# Editing a minibinder against pseudouridine synthase A

The target is ribosomal small subunit pseudouridine synthase A from Escherichia coli, an enzyme that converts a uridine in ribosomal RNA to pseudouridine. The site spans helices, loops and a strand, and mixes charged, polar and aromatic side chains.

Target sequence: MRLDKFIAQQLGVSRAIAGREIRGNRVTVDGEIVRNAAFKLLPEHDVAYDGNPLAQQHGPRYFMLNKPQGYVCSTDDPDHPTVLYFLDEPVAWKLHAAGRLDIDTTGLVLMTDDGQWSHRITSPRHHCEKTYLVTLESPVADDTAEQFAKGVQLHNEKDLTKPAVLEVITPTQVRLTISEGRYHQVKRMFAAVGNHVVELHRERIGGITLDADLAPGEYRPLTEEEIASVV

Starting minibinder, 76 residues: MSERLEEAFRRLIEHLPPFSILRRIAEEMLEEVKRGKASEEEVRELLQDVRQAAPGEKSIEKAAEDLERVLEEESQ

The two are predicted to dock like this:
């Protein structure tokens, strides 16, 4: 394969831009700068871009991101930056959120280019659990946990919400685990019982828990165990 | 002339992810614009790559369209 074609594929740019990068001394093959865009790349060659190794066979990518407030998950909103803002990865724009968060919601977002893996998280058939830390305007009522366990009626919905588990931490801070992903579901569930969500933070998706020490806007690759936990 | 082009470049750069390769390239091209050494062809290739890389990202698409418009107006 020609070096310029390989670099274009790895960087997600045209071959013209890849050629610019090659001529700019940013590409090494086996530790040596190569300026020839037509260089014939062989499978045993070690290619690096700006000192970062580029695998000649690229597998799917899986990241956890602690999403801060004010960022959208690949929505059509010209006034707000996307969560891609935080990803210092090659071809980051091919990554998508496996389970989106609203602009004002914080916490765990899974970023991937593996569409089948992503579908297993987002498909209603799989009942993927999600756990949120919820800050409420008013103290949670004593019967809220029972109401959520039985299901609540949301406006313009045919069916009650599926059984959800509520854990009270303080009168105004609770953990809610749901197994479906209806539009604005957590906020609408609390509204249905006469409360209002002030802050919403996702802590868990299935077997994947947001690292306690991952700061807002930081991200890391998922472990093999985390990737495999999505069945 | 070049002030309009510089501003359009800055608006594009602001919307690109801060560690992305296209942002770094756009920043380098902005410096070339400031020195009067910009390659119109390379700028158009960058814009094509930005559009292909971020389909459906409306703010990026708008900034790229604005830059292309300014580039065409100043090349005539």
């Amino acid at each position: 394969m020609r070096l310029d074609k390989f670099i274009a594929q790895q960087l997600g740019v045209s071959r013209a831009i890849a050629g610019r990068e090659i001529r700019g001394n940013r590409v090494t093959v086996d530790g040596e700068i190569v300026r020839n865009a037509a260089f014939k790349l062989l499978p045993e060659h070690d290619v690096a871009y700006d000192g970062n190794p580029l695998a000649q066979q690229h597998g799917p990518r899986y990241f956890m991101l602690n999403k801060p407030q004010g960022y959208v998950c690949s929505t059509d909103d010209p006034d707000h930056p996307t969560v891609l803002y935080f990803l210092d990865e090659p071809v980051a724009w091919k990554l998508h959120a496996a389970g989106r968060l609203d602009i004002d919601t914080t916490g765990l977002v899974l970023m991937t280019d593996d569409g089948q893996w992503s579908h297993r998280i987002t498909s209603p058939r799989h009942h993927c659990e999600k756990t949120y830390l919820v800050t409420l305007e008013s103290p949670v009522a004593d019967d809220t946990a029972e109401q959520f366990a039985k299901g609540v009626q949301l406006h313009n919905e045919k069916d009650l919400t599926k059984p959800a588990v509520l854990e009270v931490i303080t009168p105004t801070q609770v953990r809610l685990t749901i197994s479906e992903g209806r539009y604005h579901q957590v906020k609408r569930m609390f509204a249905a019982v006469g409360n209002h969500v002030v802050e919403l933070h996702r802590e868990r998706i299935g077997g994947i828990t947001l690292d306690a020490d991952l700061a807002p806007g930081e991200y890391r690759p998922l472990t093999e165990e985390e990737i495999a936990s999505v069945v | 002339m070049s002030e309009r082009l510089e501003e359009a470049f800055r608006r594009l750069i602001e919307h690109l992810p801060p560690f992305s390769i296209l942002r770094r390239i756009a920043e380098e091209m902005l410096e070339e614009v400031k020195r009067g050494k910009a390659s119109e062809e390379e700028v158009r290739e960058l814009l094509q790559d930005v559009r292909q890389a971020a389909p459906g990202e409306k703010s990026i698409e708008k900034a790229a369209e604005d830059l292309e418009r300014v580039l065409e107006e100043e090349s005539q």

All structures and rankings here are predictions, and none has been tested by experiment. Each design edits the incumbent, the best binder so far, and its edits carry forward only if it ranks higher. Residues belong to the binder unless marked as the target's.

## Design 1: Pro17Trp and Ala53Met

What do larger hydrophobic side chains do at loop position 17 and at position 53 in helix 3?

Result: The ranking is essentially unchanged. The starting binder has no reliable placement on the target, and neither does this variant, so there are no contacts to compare.

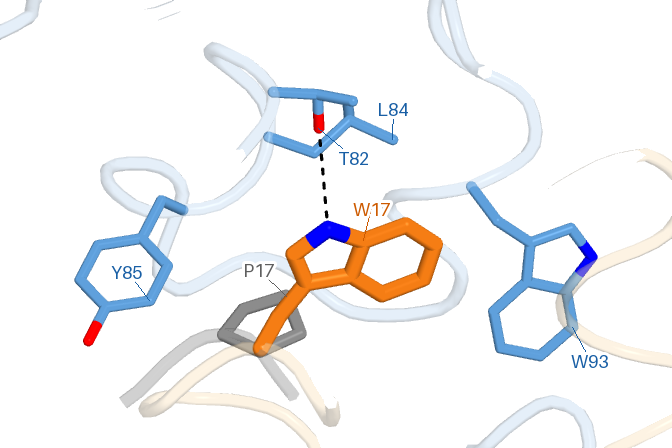
Pro17Trp, with the old side chain in gray, the new one in orange, and target Thr82, Leu84, Tyr85 and Trp93 in blue. The close-ups each come from a single predicted structure, whose polar contacts are dashed; a bond that most other predictions lack is treated as absent in the text.

## Design 2: Arg24Ala

How does the binder fare when a long, positive side chain in helix 2 shrinks to a methyl group?

Result: It ranks lower. Its position is uncertain both before and after the edit, so contacts cannot explain the drop. Arg24 stays.

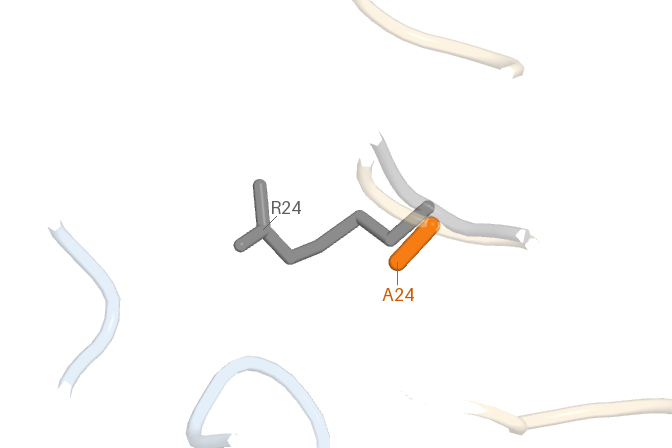
Arg24Ala, with no target residue near enough to draw.

## Design 3: Phe19Tyr, Ala53Leu and Ala54Thr

What happens when loop positions 19 and 54 gain hydroxyl groups and helix 3 gains a leucine?

Result: The predicted effect is neutral. The binder still lacks a well-defined pose, and the starting sequence remains the incumbent.

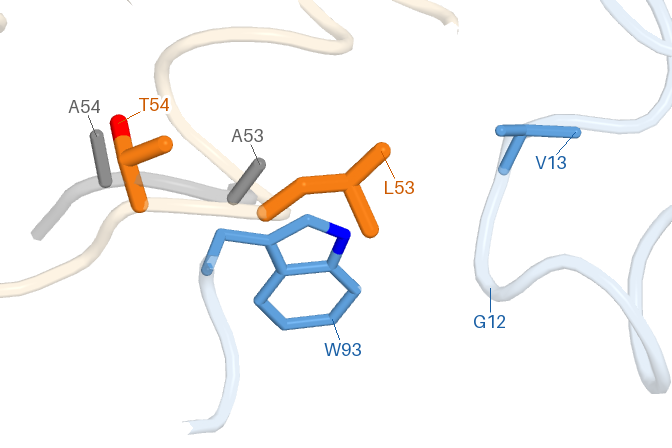
Ala53Leu and Ala54Thr, with target Gly12, Val13 and Trp93.

## Design 4: Glu45Gly

What follows from removing an acidic side chain from helix 3?

Result: The modelled interface improves, and this design becomes the incumbent. The previously unplaced binder now adopts a credible pose, with the Gly45 backbone hydrogen bonding to target Ser14. Glycine usually costs a helix some stability, but here losing the glutamate's bulk or charge may let helix 3 approach the target.

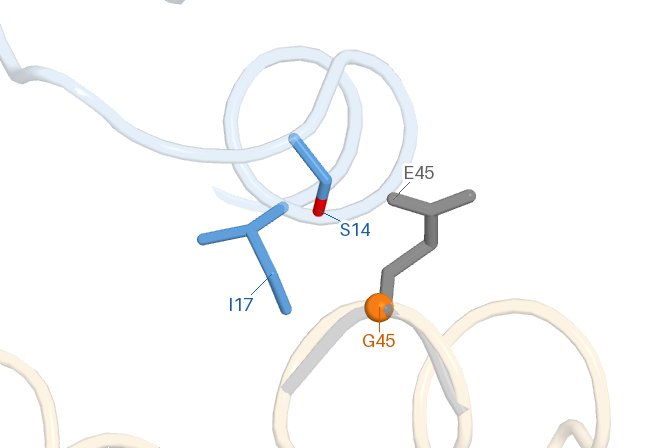
Glu45Gly, with target Ser14 and Ile17.

## Design 5: Ile21Phe, Ala53Trp and Glu57Gln

How do aromatic rings in helices 2 and 3 combine with a neutral amide at loop position 57?

Result: The design ranks about level with the incumbent. Phe21 keeps the isoleucine's contacts with target Tyr49 and Trp93 and adds target Val13 and Glu21. Trp53, like alanine, rests against target Trp93.

Glu57 pairs with target Arg100 but lies near the like-charged target Asp76. Gln57 exchanges both for packing against target Thr75 and a hydrogen bond to its backbone. Gains and losses may cancel.

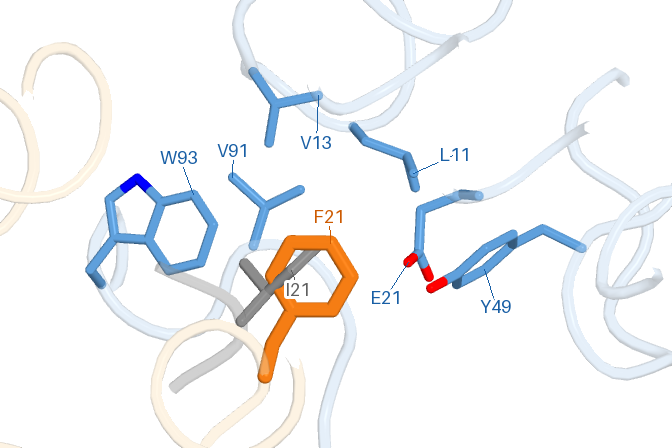
Ile21Phe, with target residues including Val13, Glu21, Tyr49 and Trp93.

## Design 6: Asp49His

What is the effect of exchanging a carboxylate in helix 3 for an imidazole ring?

Result: The predicted effect is strongly negative. Asp49 nestles against target Val13 and Ser14, hydrogen bonding to both the backbone and the side chain of that serine. With histidine, the binder can no longer be placed reliably. A small carboxylate readily accepts hydrogen bonds, and the bulkier ring probably cannot reproduce its geometry.

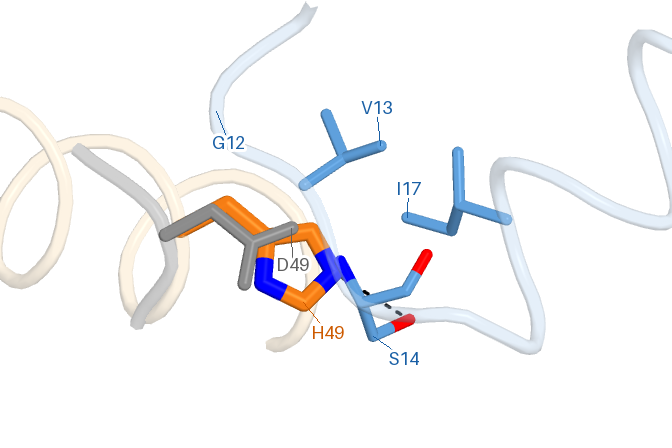
Asp49His, with target Gly12, Val13, Ser14 and Ile17.

## Design 7: Glu41Met and Asp49Leu

What if two acidic residues in helix 3 become hydrophobic?

Result: The design ranks far worse, and its pose becomes uncertain. Glu41 only grazes target Ala16, whereas Asp49 makes hydrogen bonds to target Ser14 that a leucine side chain cannot form. Asp49Leu is thus the likelier cause, although it is not tested alone.

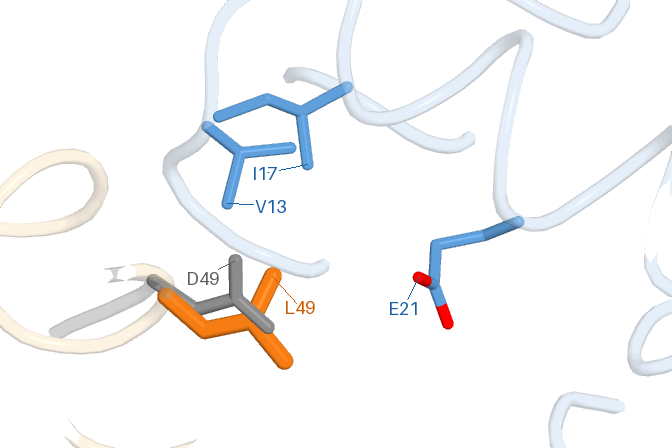
Asp49Leu, with target Val13, Ile17 and Glu21.

## Design 8: Phe19Gly, Glu32Asp and Ala53Lys

What comes of removing a ring from a loop, shortening an acid in helix 2 and adding a lysine to helix 3?

Result: The design ranks higher, and all three edits join Glu45Gly in the incumbent. Phe19 lies against target Tyr85, while Gly19 merely brushes target Asp88. Position 53 leaves target Trp93, and its new lysine lies against target Tyr85 and hydrogen bonds to the backbone of target Leu87. Asp32 preserves the salt bridge to target Arg20.

Ala54 also reaches target Tyr85, and Glu57 meets target Pro81. Removing the phenyl ring may free the tyrosine for new partners, but the credit cannot go to any one edit.

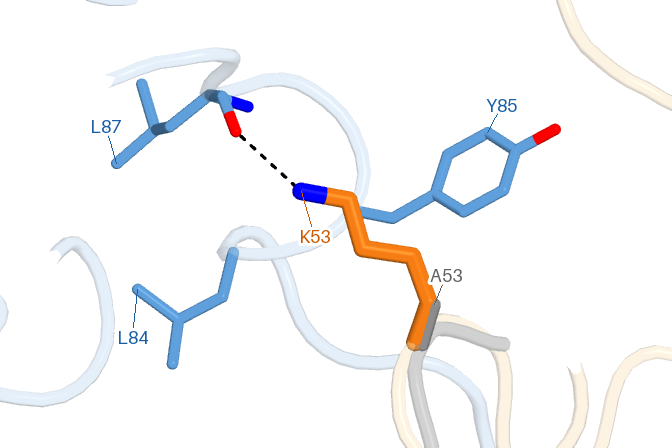
Ala53Lys, with target Leu84, Tyr85 and Leu87.

## Design 9: Gln48Glu and Asp49Val

How does helix 3 fare with an acid at position 48 and a branched hydrophobic residue at 49?

Result: The modelled interface deteriorates sharply. Position 48 has only marginal contact with target Ser14 in either form. Val49 still touches target Val13 and Ser14, but the hydrogen bonds are gone. Together with the histidine and leucine variants, this suggests that packing alone cannot replace the aspartate's polar interactions.

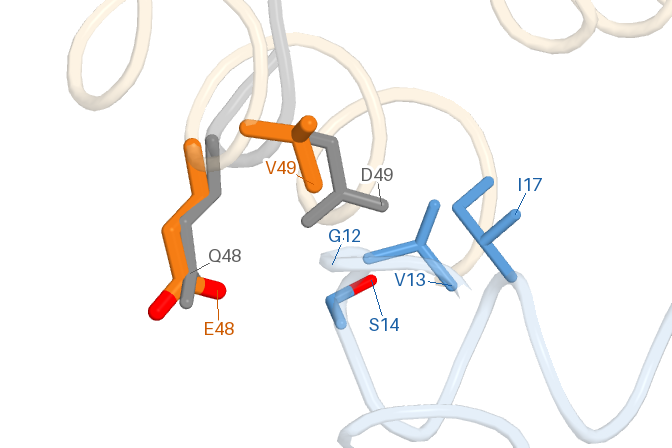
Asp49Val and Gln48Glu, with target Gly12, Val13, Ser14 and Ile17.

## Design 10: Pro17Tyr and Glu28Tyr

What do tyrosines do at loop position 17 and at position 28 in helix 2?

Result: The predicted effect is negative. Pro17 touches target Tyr85, while Tyr17 also reaches target Phe86 and Gly217 and adds hydrogen bonds. Position 28 trades a salt bridge with target Arg26, and proximity to the like-charged target Glu21, for packing against target Arg26 and Asp50 and a hydrogen bond to the latter.

Meanwhile, Arg24 loses its salt bridge to target Glu21. The disturbed charge network may outweigh the new contacts.

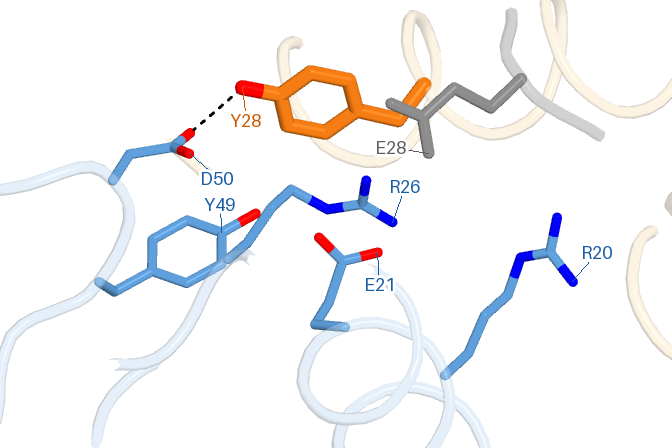
Glu28Tyr, with target Arg20, Glu21, Arg26, Tyr49 and Asp50.

## Design 11: Leu46Tyr

What happens when a leucine in helix 3 gives way to a longer, aromatic side chain?

Result: The design ranks far lower. Leu46 only skims target Ile17, yet with tyrosine the binder has no dependable pose. That light contact does not explain so large a loss, though there may be too little room for the ring.

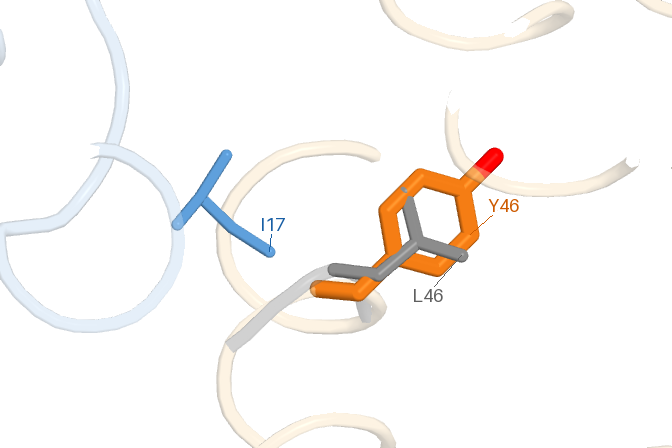
Leu46Tyr, with target Ile17.

## Design 12: Pro55Tyr

How does tyrosine compare with proline in the loop after helix 3?

Result: The two rank about equally, so proline stays. Its faint contacts with target Pro78, His80 and Pro81 give way to Tyr55 lying against target Tyr85. However, Ala54 loses that same tyrosine and Glu57 loses target Pro81, which suggests an even trade.

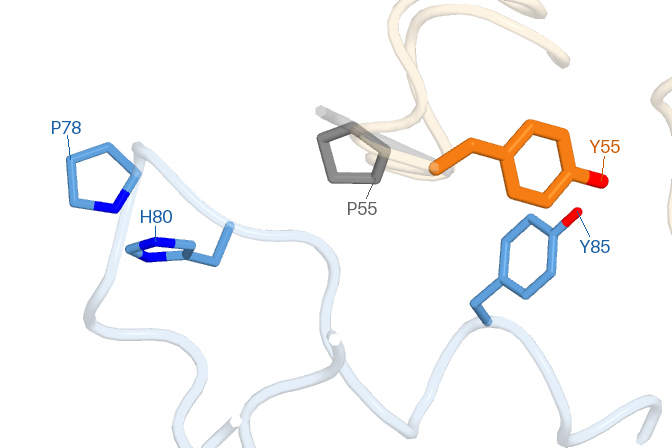
Pro55Tyr, with target Pro78, His80 and Tyr85.

## Design 13: Asp32Glu, Lys53Trp and Glu57Gln

What is the joint effect of a longer acid in helix 2, a tryptophan in helix 3 and an amide in the following loop?

Result: The design ranks worse. Position 32 keeps its salt bridge to target Arg20, and position 57 stays against target Pro81. Trp53 still touches target Tyr85 but lacks the lysine's hydrogen bond to the backbone of target Leu87, and Ala54 loses contact with target Tyr85. These losses may matter more than the new links from Gly56 and Lys58 to target Asp79.

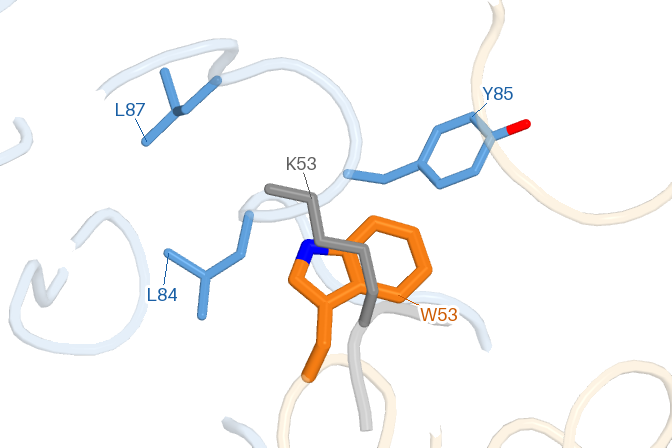
Lys53Trp, with target Leu84, Tyr85 and Leu87.

## Design 14: Glu42Phe

What if a phenyl ring replaces this acid in helix 3?

Result: The modelled interface deteriorates greatly. Glu42 forms salt bridges with target Arg20 and Arg23, whereas Phe42 only rests against target Ala16 and Arg20. The binder shifts, taking Pro17 and Ala54 off target Tyr85 and Glu57 off target Pro81. Charge pairing with the arginines probably helps orient the whole binder.

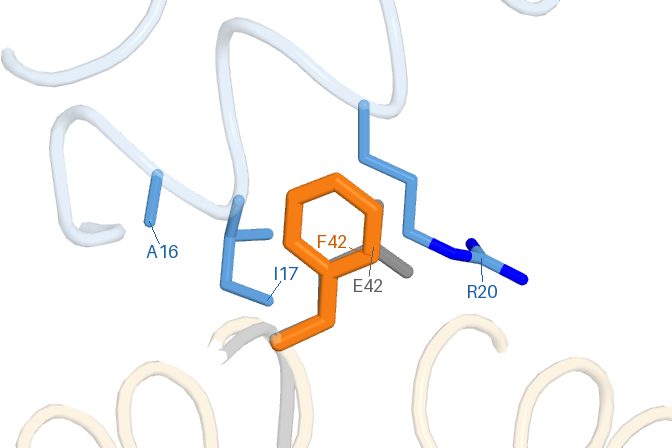
Glu42Phe, with target Ala16, Ile17 and Arg20.

## Design 15: Glu57Met

How does loop position 57 respond to a flexible, nonpolar side chain?

Result: The ranking holds roughly steady, and the incumbent stays. Met57 retains the glutamate's contact with target Pro81 and adds target Tyr71 and Tyr85, while Lys53 gains a salt bridge to target Asp88. The contacts leave it unclear why no advantage follows.

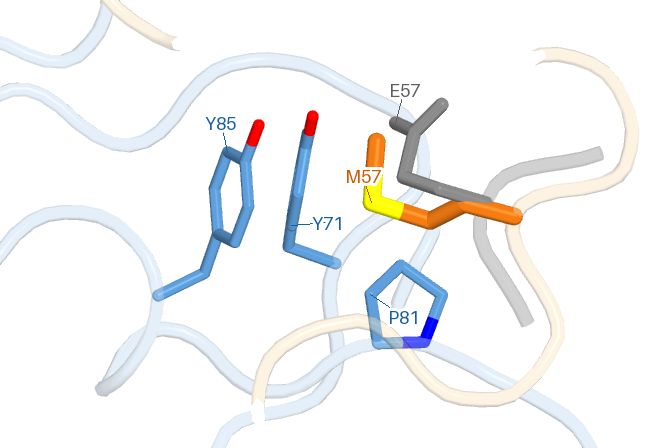
Glu57Met, with target Tyr71, Pro81 and Tyr85.

## Design 16: Pro17Leu and Glu28Ala

What do leucine at loop position 17 and alanine in helix 2 do together?

Result: The predicted effect is positive, and both edits carry forward. Leu17 extends the proline's packing from target Tyr85 to target Phe86, and its backbone hydrogen bonds to that tyrosine. Ala28, which just grazes target Arg20, gives up the salt bridge to target Arg26 but removes a negative charge near target Glu21. Arg24 gains a salt bridge to target Asp50, and Lys53 a hydrogen bond to the backbone of target Leu84.

Tyr17 makes similar contacts in design 10, so the difference may lie in alanine leaving Arg24 room to pair with the target's acids. Neither edit is tested alone.

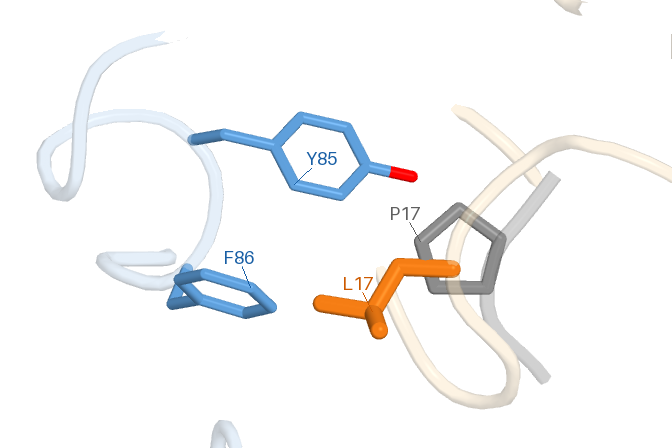
Pro17Leu, with target Tyr85 and Phe86.

## Design 17: Leu17Pro, Ala28Glu and Lys53Trp

What happens with proline back in the loop, glutamate back in helix 2 and tryptophan in helix 3?

Result: The design ranks far worse and is set aside. The binder shifts, and Pro17 keeps no consistent contact in place of the leucine's hold on target Tyr85 and Phe86. Glu28 pairs with target Arg20 and Arg26 but again lies near target Glu21. Position 53 leaves target Leu84, Tyr85 and Leu87 for target Gly12 and Val13, while Ile21 loses target Tyr49 and Asp88. Losing contacts around target Tyr85 plausibly explains the drop.

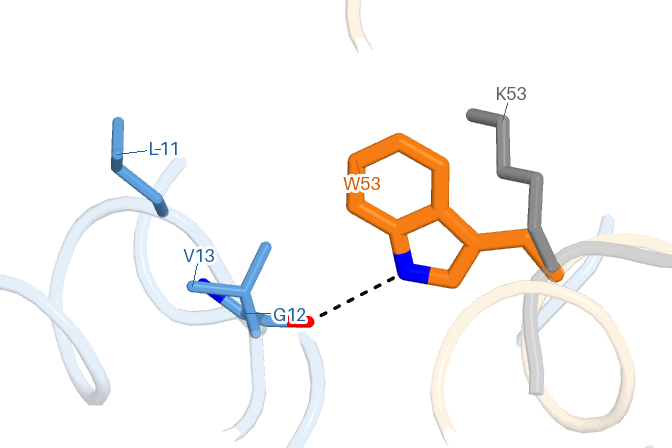
Lys53Trp, with target Leu11, Gly12 and Val13.

## The overall best design

Design 16 is the best of the series and ranks far higher than the start, with a moderately confident predicted interface. It carries Pro17Leu, Phe19Gly, Glu28Ala, Glu32Asp, Glu45Gly and Ala53Lys.

Final sequence: MSERLEEAFRRLIEHLLPGSILRRIAEAMLEDVKRGKASEEEVRGLLQDVRQKAPGEKSIEKAAEDLERVLEEESQ

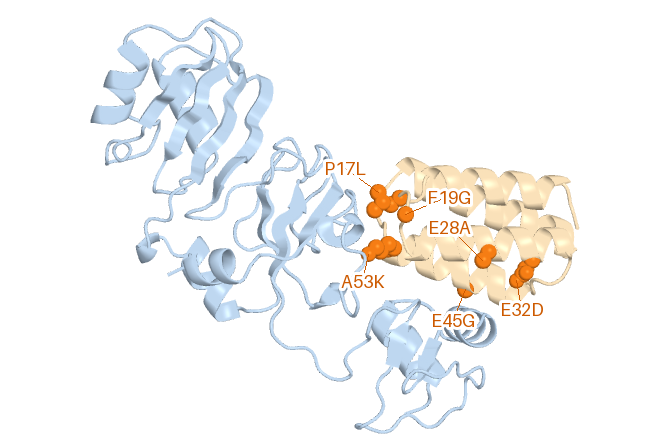
The final complex, with the target in pale blue, the binder in pale orange and side chains that differ from the start as orange spheres.

## What this target wants from a binder

Along helix 3, the predictions favor aspartate at 49 to hydrogen bond with target Ser14, glutamate at 42 to pair with target Arg20 and Arg23, and glycine over glutamate at 45. Each preference is supported by a single-edit comparison.

In helix 2, the favored design pairs Arg24 with target Glu21 and Asp50, keeps position 28 small, and offers target Arg20 an acid at 32. Hydrophobic Ile21, Ile25 and Met29 lie against target Tyr49, Ile17 and Arg20, respectively.

Around target Tyr85, the predictions favor leucine at 17, glycine at 19 and a lysine at 53 that reaches the target's backbone, although this evidence comes from combined edits. Ala54 and Ile60 complete the packing there.

The predictions argue against replacing Asp49, putting aromatic rings at 42 or 46, and combinations that exchange Lys53 for tryptophan. Extra contacts alone, as with Met57, do not ensure a higher rank.